# Substitutions in a minibinder against a NIPSNAP domain-containing protein

The target was a NIPSNAP domain-containing protein from Alphaproteobacteria.

Target sequence: MTLSAISRYRGGAIDEVAPLARTLKGIYLKYGVGYRLSRFQTGPNEGEWLVIVTYADATAYEKAQALLAQDLECQQVFIEIAKFAKRISREMVVDLDL

Starting binder sequence: SKEKAIEIFEKLKEFFEENVDEFKEADEVVAKELEKKFEYIEELVAKGELSTEPLIQLVALFVFFTYYQGDDDFGALDINAEELLEFLEELEEQ

The two are predicted to dock like this:
């Protein structure tokens, strides 16, 4: 069953976020992981960032997380993100194959 | 300095050991990578060979891990990105 990590972030202008997100998307793709970045347009979270990271299954998640934890470029991207953005939440979801 | 580097390491080690179950609950795979990094750095300290680069990587893993904490539901992982960035600045000033 497909797994996704759903994260919200507060902070960062598009000029700060976009280059880091592009780099991160490329790193995730290297490990077979889907990455989407969106921005809340309305509601109480308006202006916050929504990140959805998708893994094919639990085995893919375990392999990817181990590789990402060793990836120096990935580590550097998160250090840069931490300078201007705060992660508000992260939740793991499972796709129900309906 | 090496003294500051060891001080930062011991602080992170104490925090990790006090909260190891919470780290494993958040992400067992990344928690295992943290354990490996702690073991490696312990070996370097024992040999008197500690440099700043392994500590920077350890702090970076903690920054990576902070993205598993929710707003208020993982209070046991009471370390934040601002504190980790301060550690990085101290390490880079050496």

Nothing was tested in the laboratory, and all structures and effects on binding below are a model's predictions.

## D27S and Y68A

In the starting binder, loop residue Asp27 hydrogen-bonded to target Tyr61 and Gln65, while Tyr68 in helix 3 hydrogen-bonded to Gln65 and lay against Arg90. With both replaced, predicted binding was stronger, and this mutant became the incumbent, the design on which further substitutions were made.

Ser27 only grazed target Gln65. Ala68 packed against target Phe78 and made a backbone hydrogen bond to Arg90, while binder Tyr67 and Asp72 gained contacts along the target's strand and the residues preceding it. Removing the bulky ring may have let the binder settle closer, although the two substitutions were not tested separately.

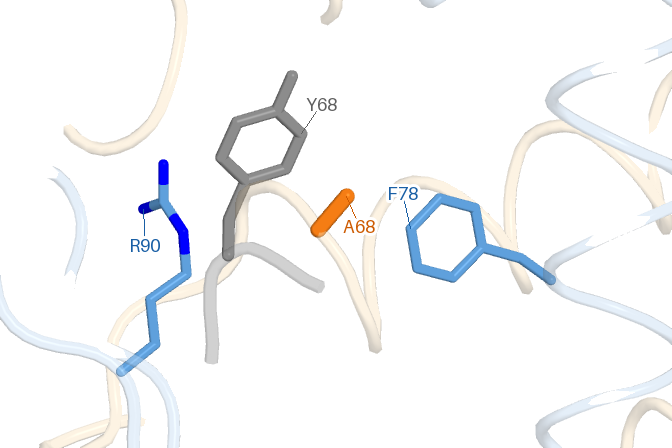
Y68A beside target Phe78 and Arg90, with the old binder laid onto the new pose, the old side chain gray, the new one orange and target residues blue. Throughout, dashed lines are the polar contacts of just the one model drawn; the discussion ignores those that don't recur across predictions.

## Y67D

Binder Tyr67, in helix 3, contacted target Tyr9, Phe78, Ile81, Ala82 and Arg87 and hydrogen-bonded to the backbone of Ala85. Aspartate here made the binder far less likely to bind, by the model, and the incumbent stayed. The mutant could not be placed reliably on the target. A short, charged side chain probably could neither fill this largely nonpolar pocket nor reach the backbone of Ala85.

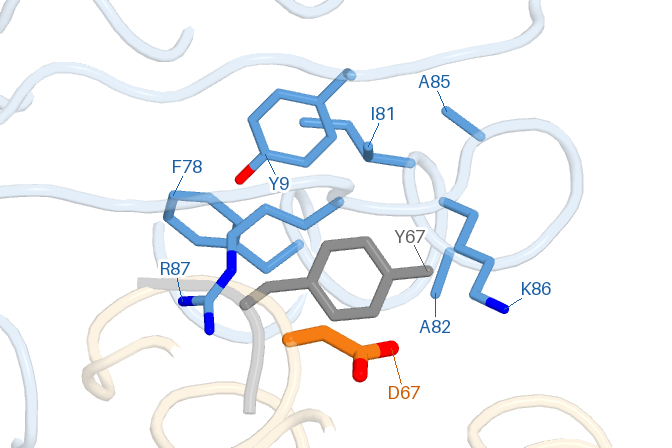
Y67D with target Tyr9, Phe78, Ile81, Ala82, Ala85 and Arg87.

## E33S

Glu33, in binder helix 2, only brushed target Gln70. Shortening it to serine left predicted binding essentially unchanged, and the substitution was not kept. Ser33 had no persistent target contact, while binder Val30 picked up target Ala69. The glutamate apparently contributed little.

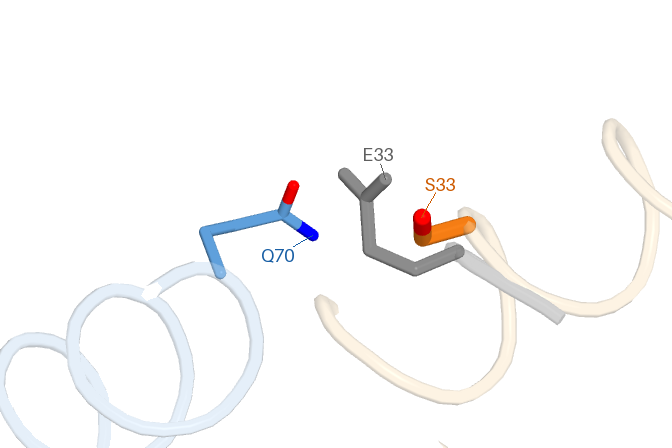
E33S near target Gln70.

## Q57N, G70Q and L88V

Binder Gln57 in helix 3 lightly touched target Gln75, Gly70 in the following loop made a backbone hydrogen bond to Arg87, and Leu88 in helix 4 rested on Ile79. The predicted effect of replacing all three was positive, so the mutant became the incumbent.

Asn57 packed against target Leu72, Gln70 kept the bond to Arg87, and Val88 nearly withdrew from Ile79. Binder Ala60 and Leu61 gained contacts with target Ile79 and Gln75, respectively. Helix 3 may have seated better, or the loop may have stiffened on losing glycine, but no single substitution could be credited.

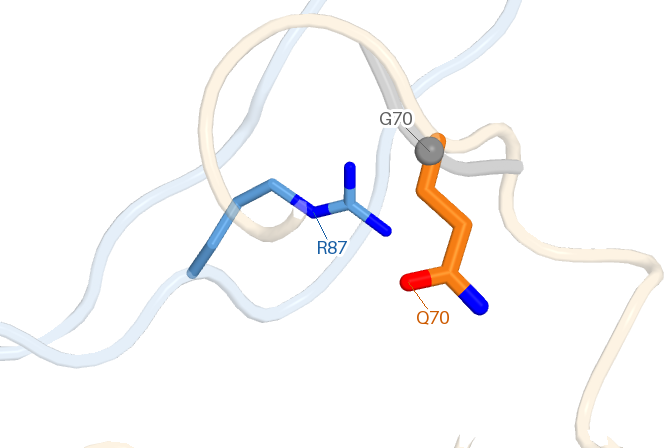
G70Q next to target Arg87.

## A68G

Binder Ala68 touched target Phe78 and bonded to Arg90 through its backbone. Removing its methyl group was predicted to diminish binding, and alanine was retained. Gly68 preserved the hydrogen bond but lost the Phe78 contact. That loss, together with glycine's tendency to loosen helices, was the likely cost.

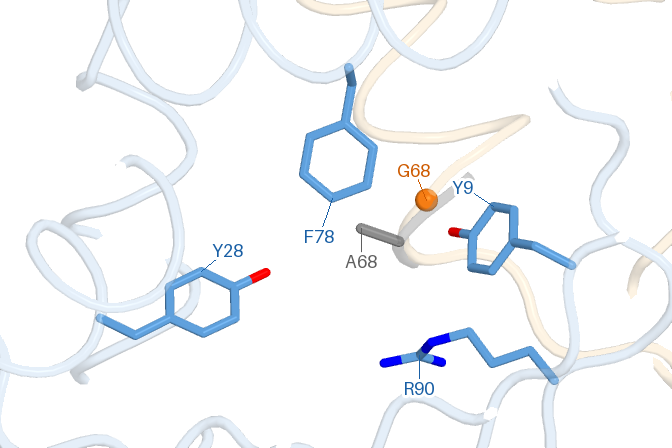
A68G among target Tyr9, Tyr28, Phe78 and Arg90.

## F64H

Phe64, in binder helix 3, lay against Leu68, Cys74, Gln75 and Phe78 on the target's helical surface. Predicted binding was much weaker with histidine, leaving the incumbent in place. The model found no dependable bound arrangement. Although histidine is also aromatic, its smaller, polar ring probably suited this mostly hydrophobic patch poorly.

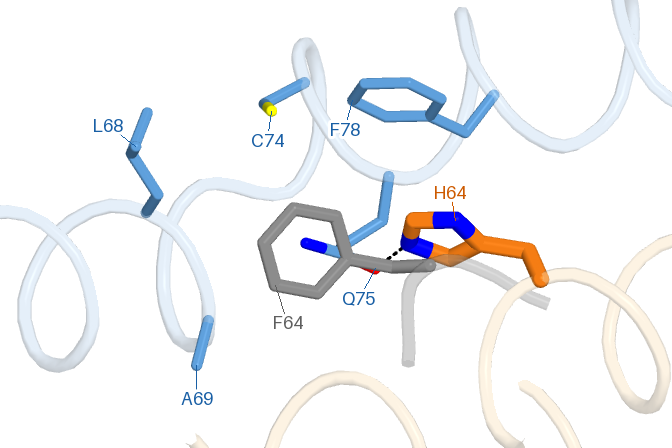
F64H with target Leu68, Ala69, Cys74, Gln75 and Phe78.

## A68S, Q69D and A81S

Alongside binder Ala68 and its contacts with target Phe78 and Arg90, Gln69 hydrogen-bonded to target Gln65 and, through its backbone, to Arg90. Ala81 in helix 4 skimmed target Ala82. Together the three substitutions had a negative predicted effect and were dropped.

Ser68 kept alanine's contacts. Asp69 bonded to target Tyr61 and Gln65 but no longer to Arg90, and Ser81 made no lasting contact. The lost backbone bond or the added polarity may have been responsible, but their shares could not be separated.

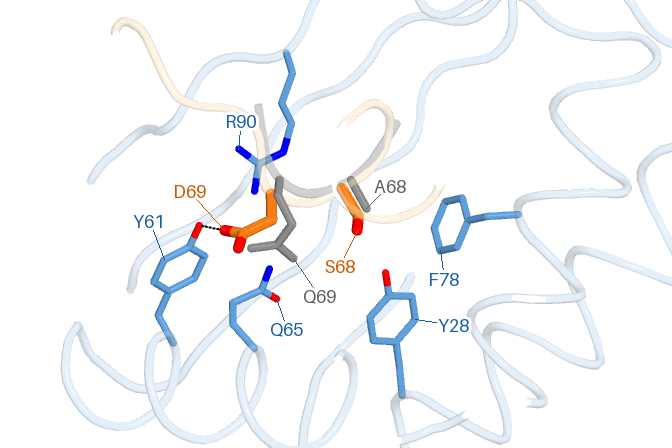
A68S and Q69D with target Tyr61, Gln65, Phe78 and Arg90.

## D72W

Binder Asp72, in the loop after helix 3, formed a salt bridge with target Arg87, touched Ser89 and hydrogen-bonded to the backbone of Arg90. Tryptophan was predicted to diminish binding sharply and was not adopted. Trp72 kept only a glancing contact with Arg87, and binder Tyr67 lost target Ile81. A large, uncharged ring apparently could not replace the charge pairing and hydrogen bonds that held the loop to the target's strand.

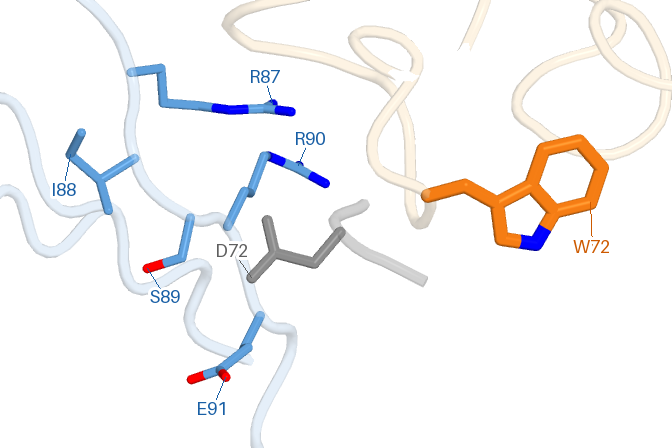
D72W along target Arg87, Ile88, Ser89, Arg90 and Glu91.

## A68L

Leucine replaced binder Ala68, whose methyl group met target Phe78 and whose backbone bonded to Arg90. By the model, this mutant was less likely to bind, so the incumbent stood. Leu68 kept the backbone bond but not the Phe78 contact, and neighboring Tyr67 lost its packing on target Ile81 and its bonds to Tyr9 and Ala85. Leucine was probably too long for the space and displaced that end of the helix.

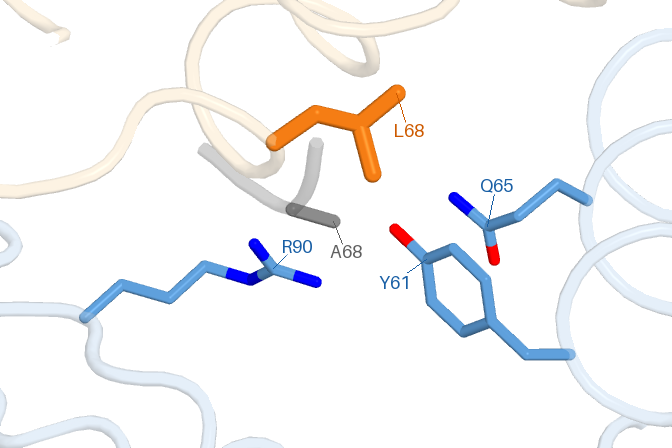
A68L near target Tyr61, Gln65 and Arg90, with the old binder laid onto the new pose.

## A60T

Ala60, in binder helix 3, sat against target Gln75 and Ile79. With threonine the predicted effect was strongly negative, and alanine stayed. Thr60 touched the same residues, while binder Asn57 lost target Leu72. These modest changes did not explain so large a penalty, though a branched, polar side chain may have crowded the place where the helices met.

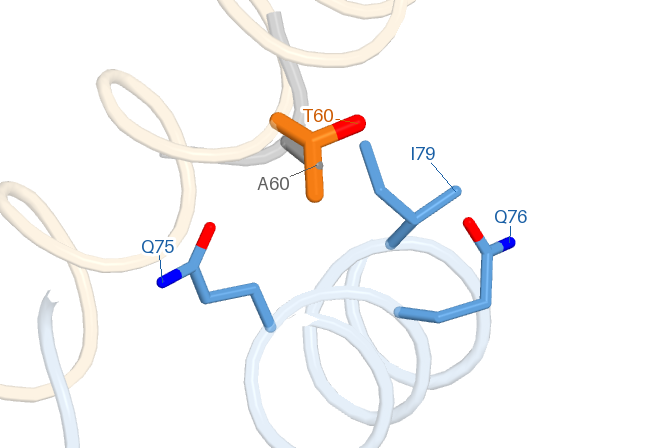
A60T facing target Gln75, Gln76 and Ile79.

## V29F and N57Q

Binder Val29 in helix 2 contacted target Ala66, and Asn57 contacted Leu72. The double mutant showed weaker predicted binding and was set aside. Phe29 reached target Glu62 as well as Ala66, Gln57 still touched Leu72, and binder Glu33 lost target Ala69. The larger ring may have shifted helix 2, but the return to glutamine at position 57 could equally have mattered.

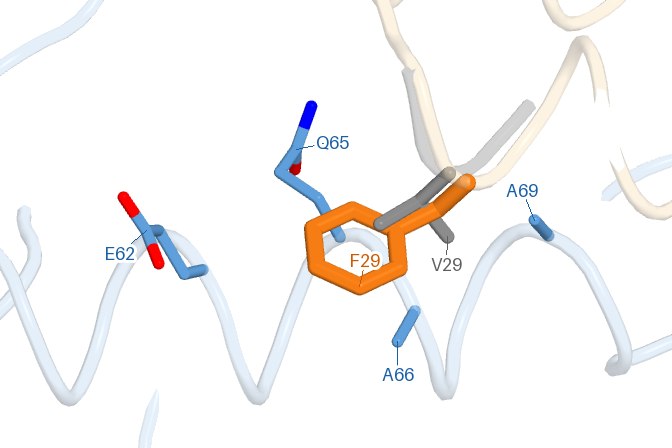
V29F with target Glu62, Gln65, Ala66 and Ala69.

## E22A

Glu22, in binder helix 1, had no regular contact with the target. Replacing it with alanine was predicted to boost binding, and the mutant became the incumbent. Ala22 also lay away from the interface, so contacts offered no explanation. Alanine's preference for helices, or the removal of a charge from an acidic binder, may have helped indirectly.

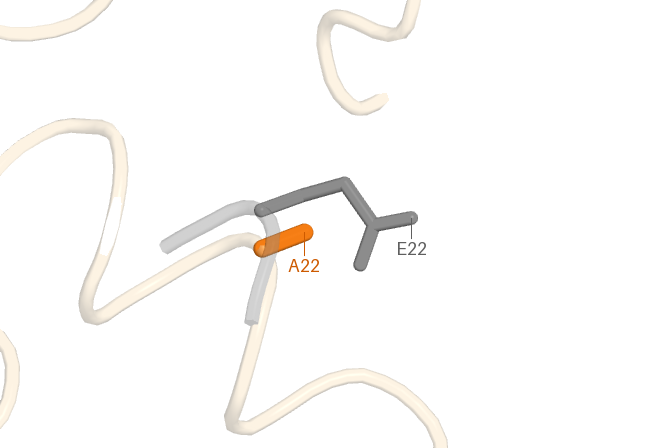
E22A, with no target residue near enough to be drawn.

## V29W and Y67L

Binder Val29 rested on target Ala66, while Tyr67 occupied the pocket lined by Tyr9, Phe78, Ile81, Ala82 and Arg87 and bonded to the backbone of Ala85. Predicted binding fell steeply with the two substitutions, and neither was carried forward.

Trp29 touched target Gln70 instead of Ala66. Leu67 retained only packing on Phe78 and a backbone bond to Arg87. Taken with Y67D, this suggested that the pocket needed tyrosine's ring and hydroxyl, although Trp29 may have added to the loss.

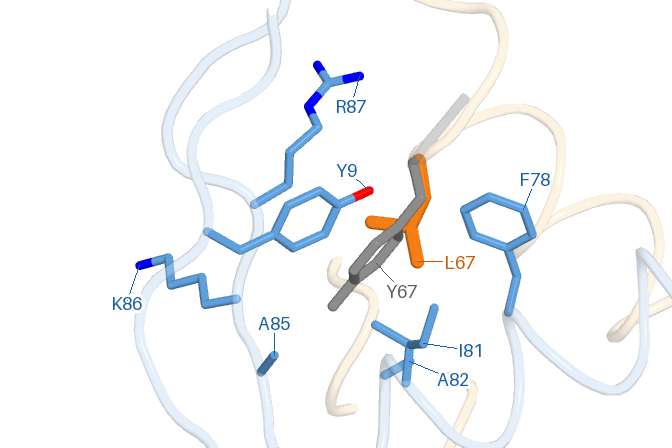
Y67L with target Tyr9, Phe78, Ile81, Ala82, Ala85 and Arg87.

## I8V

Ile8, in binder helix 1, made no sustained target contact. Trimming it to valine had a negative predicted effect, and the incumbent was kept. Val8 did not touch the target either, so the interface gave no reason. The smaller side chain may have weakened packing within the binder.

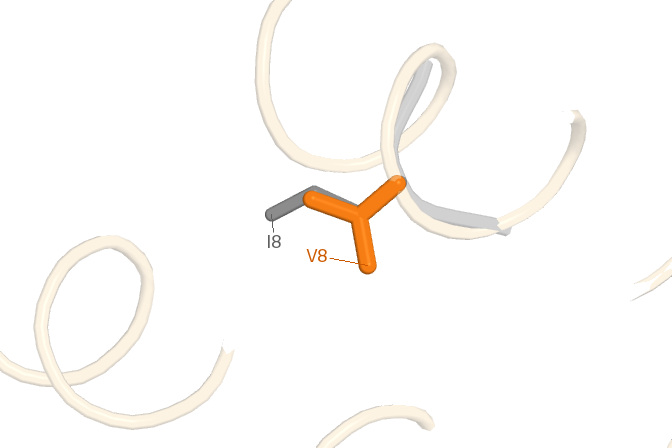
I8V, with no target residue within drawing range.

## D73I

Binder Asp73 followed Asp72 in the loop but had no stable target contact of its own. The isoleucine mutant was much less likely to bind, by the model, and was discarded. Ile73 likewise stayed clear of the target, yet binder Gln69 traded its backbone bond to target Arg90 for one to Arg87, Gln70 lost its bond to Arg87, and Tyr67 lost Ile81. Aspartate often stabilizes turns, and here it may have shaped the loop for its neighbors.

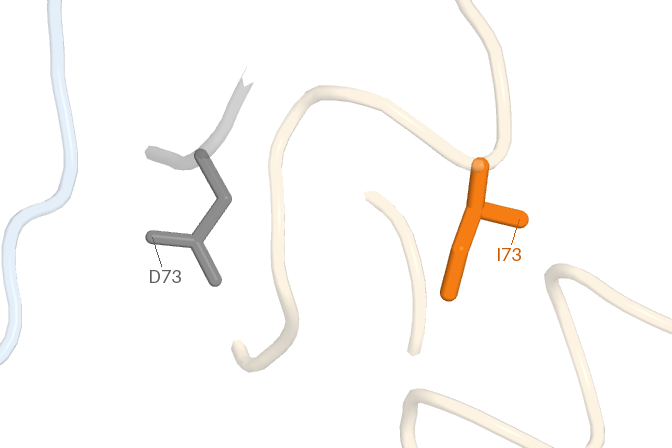
D73I, with the old binder laid onto the new pose and no target residue close enough to show.

## A68T

Threonine was placed at binder position 68, where alanine contacted target Phe78 and Arg90. The predicted effect was neutral, and the incumbent remained. Thr68 reproduced both contacts, although binder Gln69 lost its backbone bond to Arg90. The site thus seemed to accept a compact side chain that still met Phe78. The result also suggested that neither a hydroxyl here nor that lost bond alone explained the earlier serine-containing mutant.

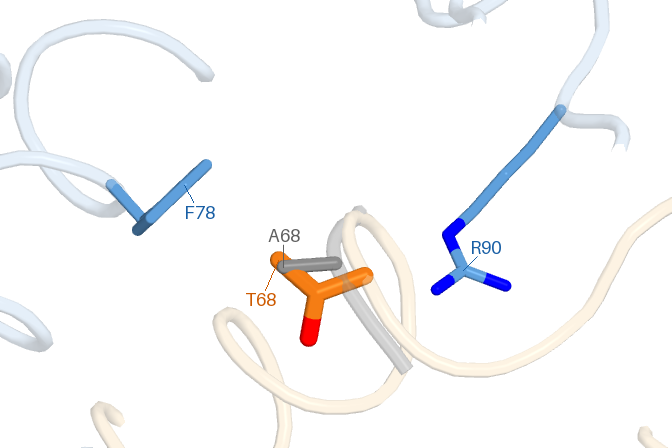
A68T beside target Phe78 and Arg90.

## E33Q and D71N

Binder Glu33 touched target Ala69, and loop residue Asp71 formed a salt bridge with Arg90. Converting both acids to amides made little difference to predicted binding, and the mutant was not taken forward. Gln33 contacted target Ala69 and Gln70, and Asn71 hydrogen-bonded to Arg90. A neutral hydrogen bond apparently sufficed at position 71, unless opposing effects of the two substitutions canceled.

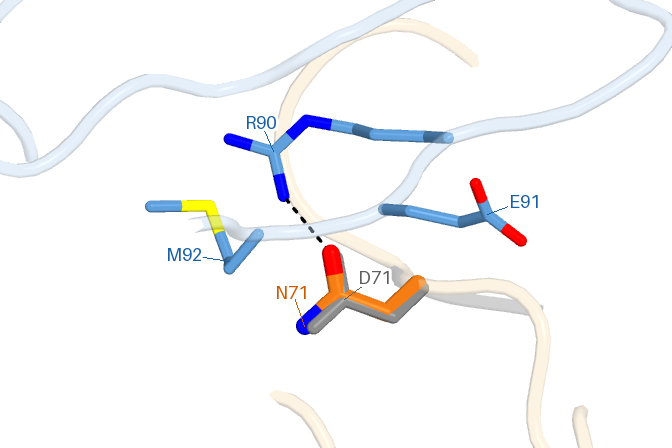
D71N with target Arg90, Glu91 and Met92.

## Q69R

Gln69, at the end of binder helix 3, hydrogen-bonded to target Gln65 and made a backbone bond to Arg90. Arginine produced far weaker predicted binding, so glutamine was retained. Arg69 kept the backbone bond, gained a salt bridge with target Glu62 and a hydrogen bond to Tyr61, and packed on Tyr61 and Gln65. However, it also placed a positive charge near target Arg90, and repulsion or crowding may have outweighed the new contacts.

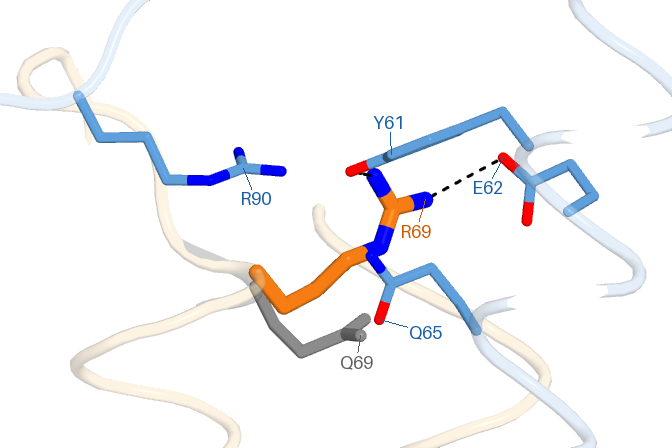
Q69R among target Tyr61, Glu62, Gln65 and Arg90.

## A81I

In the incumbent, Ala81 of binder helix 4 had no consistent target contact. Isoleucine made the binder more likely to bind, by the model, and the substitution was kept. Ile81 touched target Ala82 only faintly, which hardly accounted for the gain. The larger nonpolar side chain may have improved the binder's own packing at the edge of the interface.

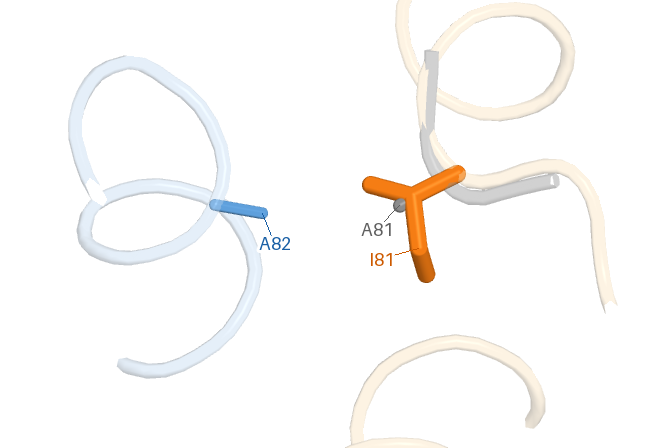
A81I near target Ala82.

## Final design and the target's preferences

The best design carried E22A, D27S, Q57N, Y68A, G70Q, A81I and L88V. Its predicted binding was much stronger than that of the starting binder, and its interface was modeled with confidence.

Final binder sequence: SKEKAIEIFEKLKEFFEENVDAFKEASEVVAKELEKKFEYIEELVAKGELSTEPLINLVALFVFFTYAQQDDDFGALDINIEELLEFVEELEEQ

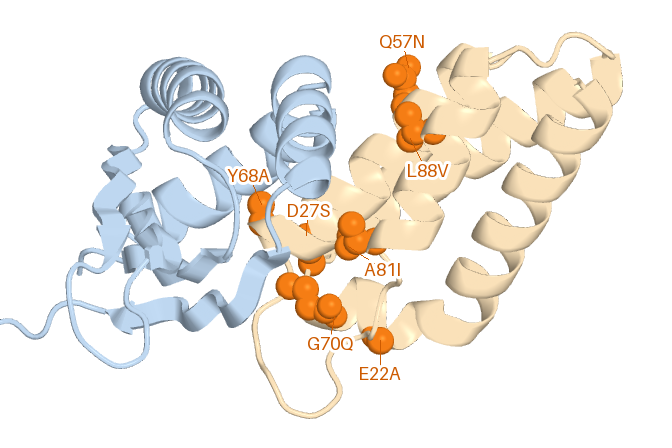
The final complex, with the target pale blue, the binder pale orange and side chains that differ from the start as orange spheres.

The predictions favored an interface carried by binder helix 3 and the following loop. On the helix, they favored a nonpolar ring at position 64 against target Leu68, Cys74 and Phe78, and tyrosine at 67 to fill the neighboring pocket and reach the backbone of Ala85. Close approaches suited small side chains: alanine at 60, facing target Gln75 and Ile79, and alanine or threonine at 68, against Phe78.

Along the target's strand, the predictions favored backbone hydrogen bonds to Arg87 and Arg90, neutral glutamine at binder position 69, and aspartate at 72 to pair with Arg87. Position 71 appeared to accept aspartate or asparagine, and position 33 was permissive. Residues with little or no target contact also mattered, with Ile8, Ala22, Asp73 and Ile81 each preferred to the alternative compared directly.

The model disfavored histidine at 64, loss of tyrosine at 67, threonine at 60, glycine or leucine at 68, arginine at 69 near target Arg90, and bulky hydrophobic residues at 72 or 73. Large rings at 29 appeared only in mutants with weaker predicted binding, but were never tested alone.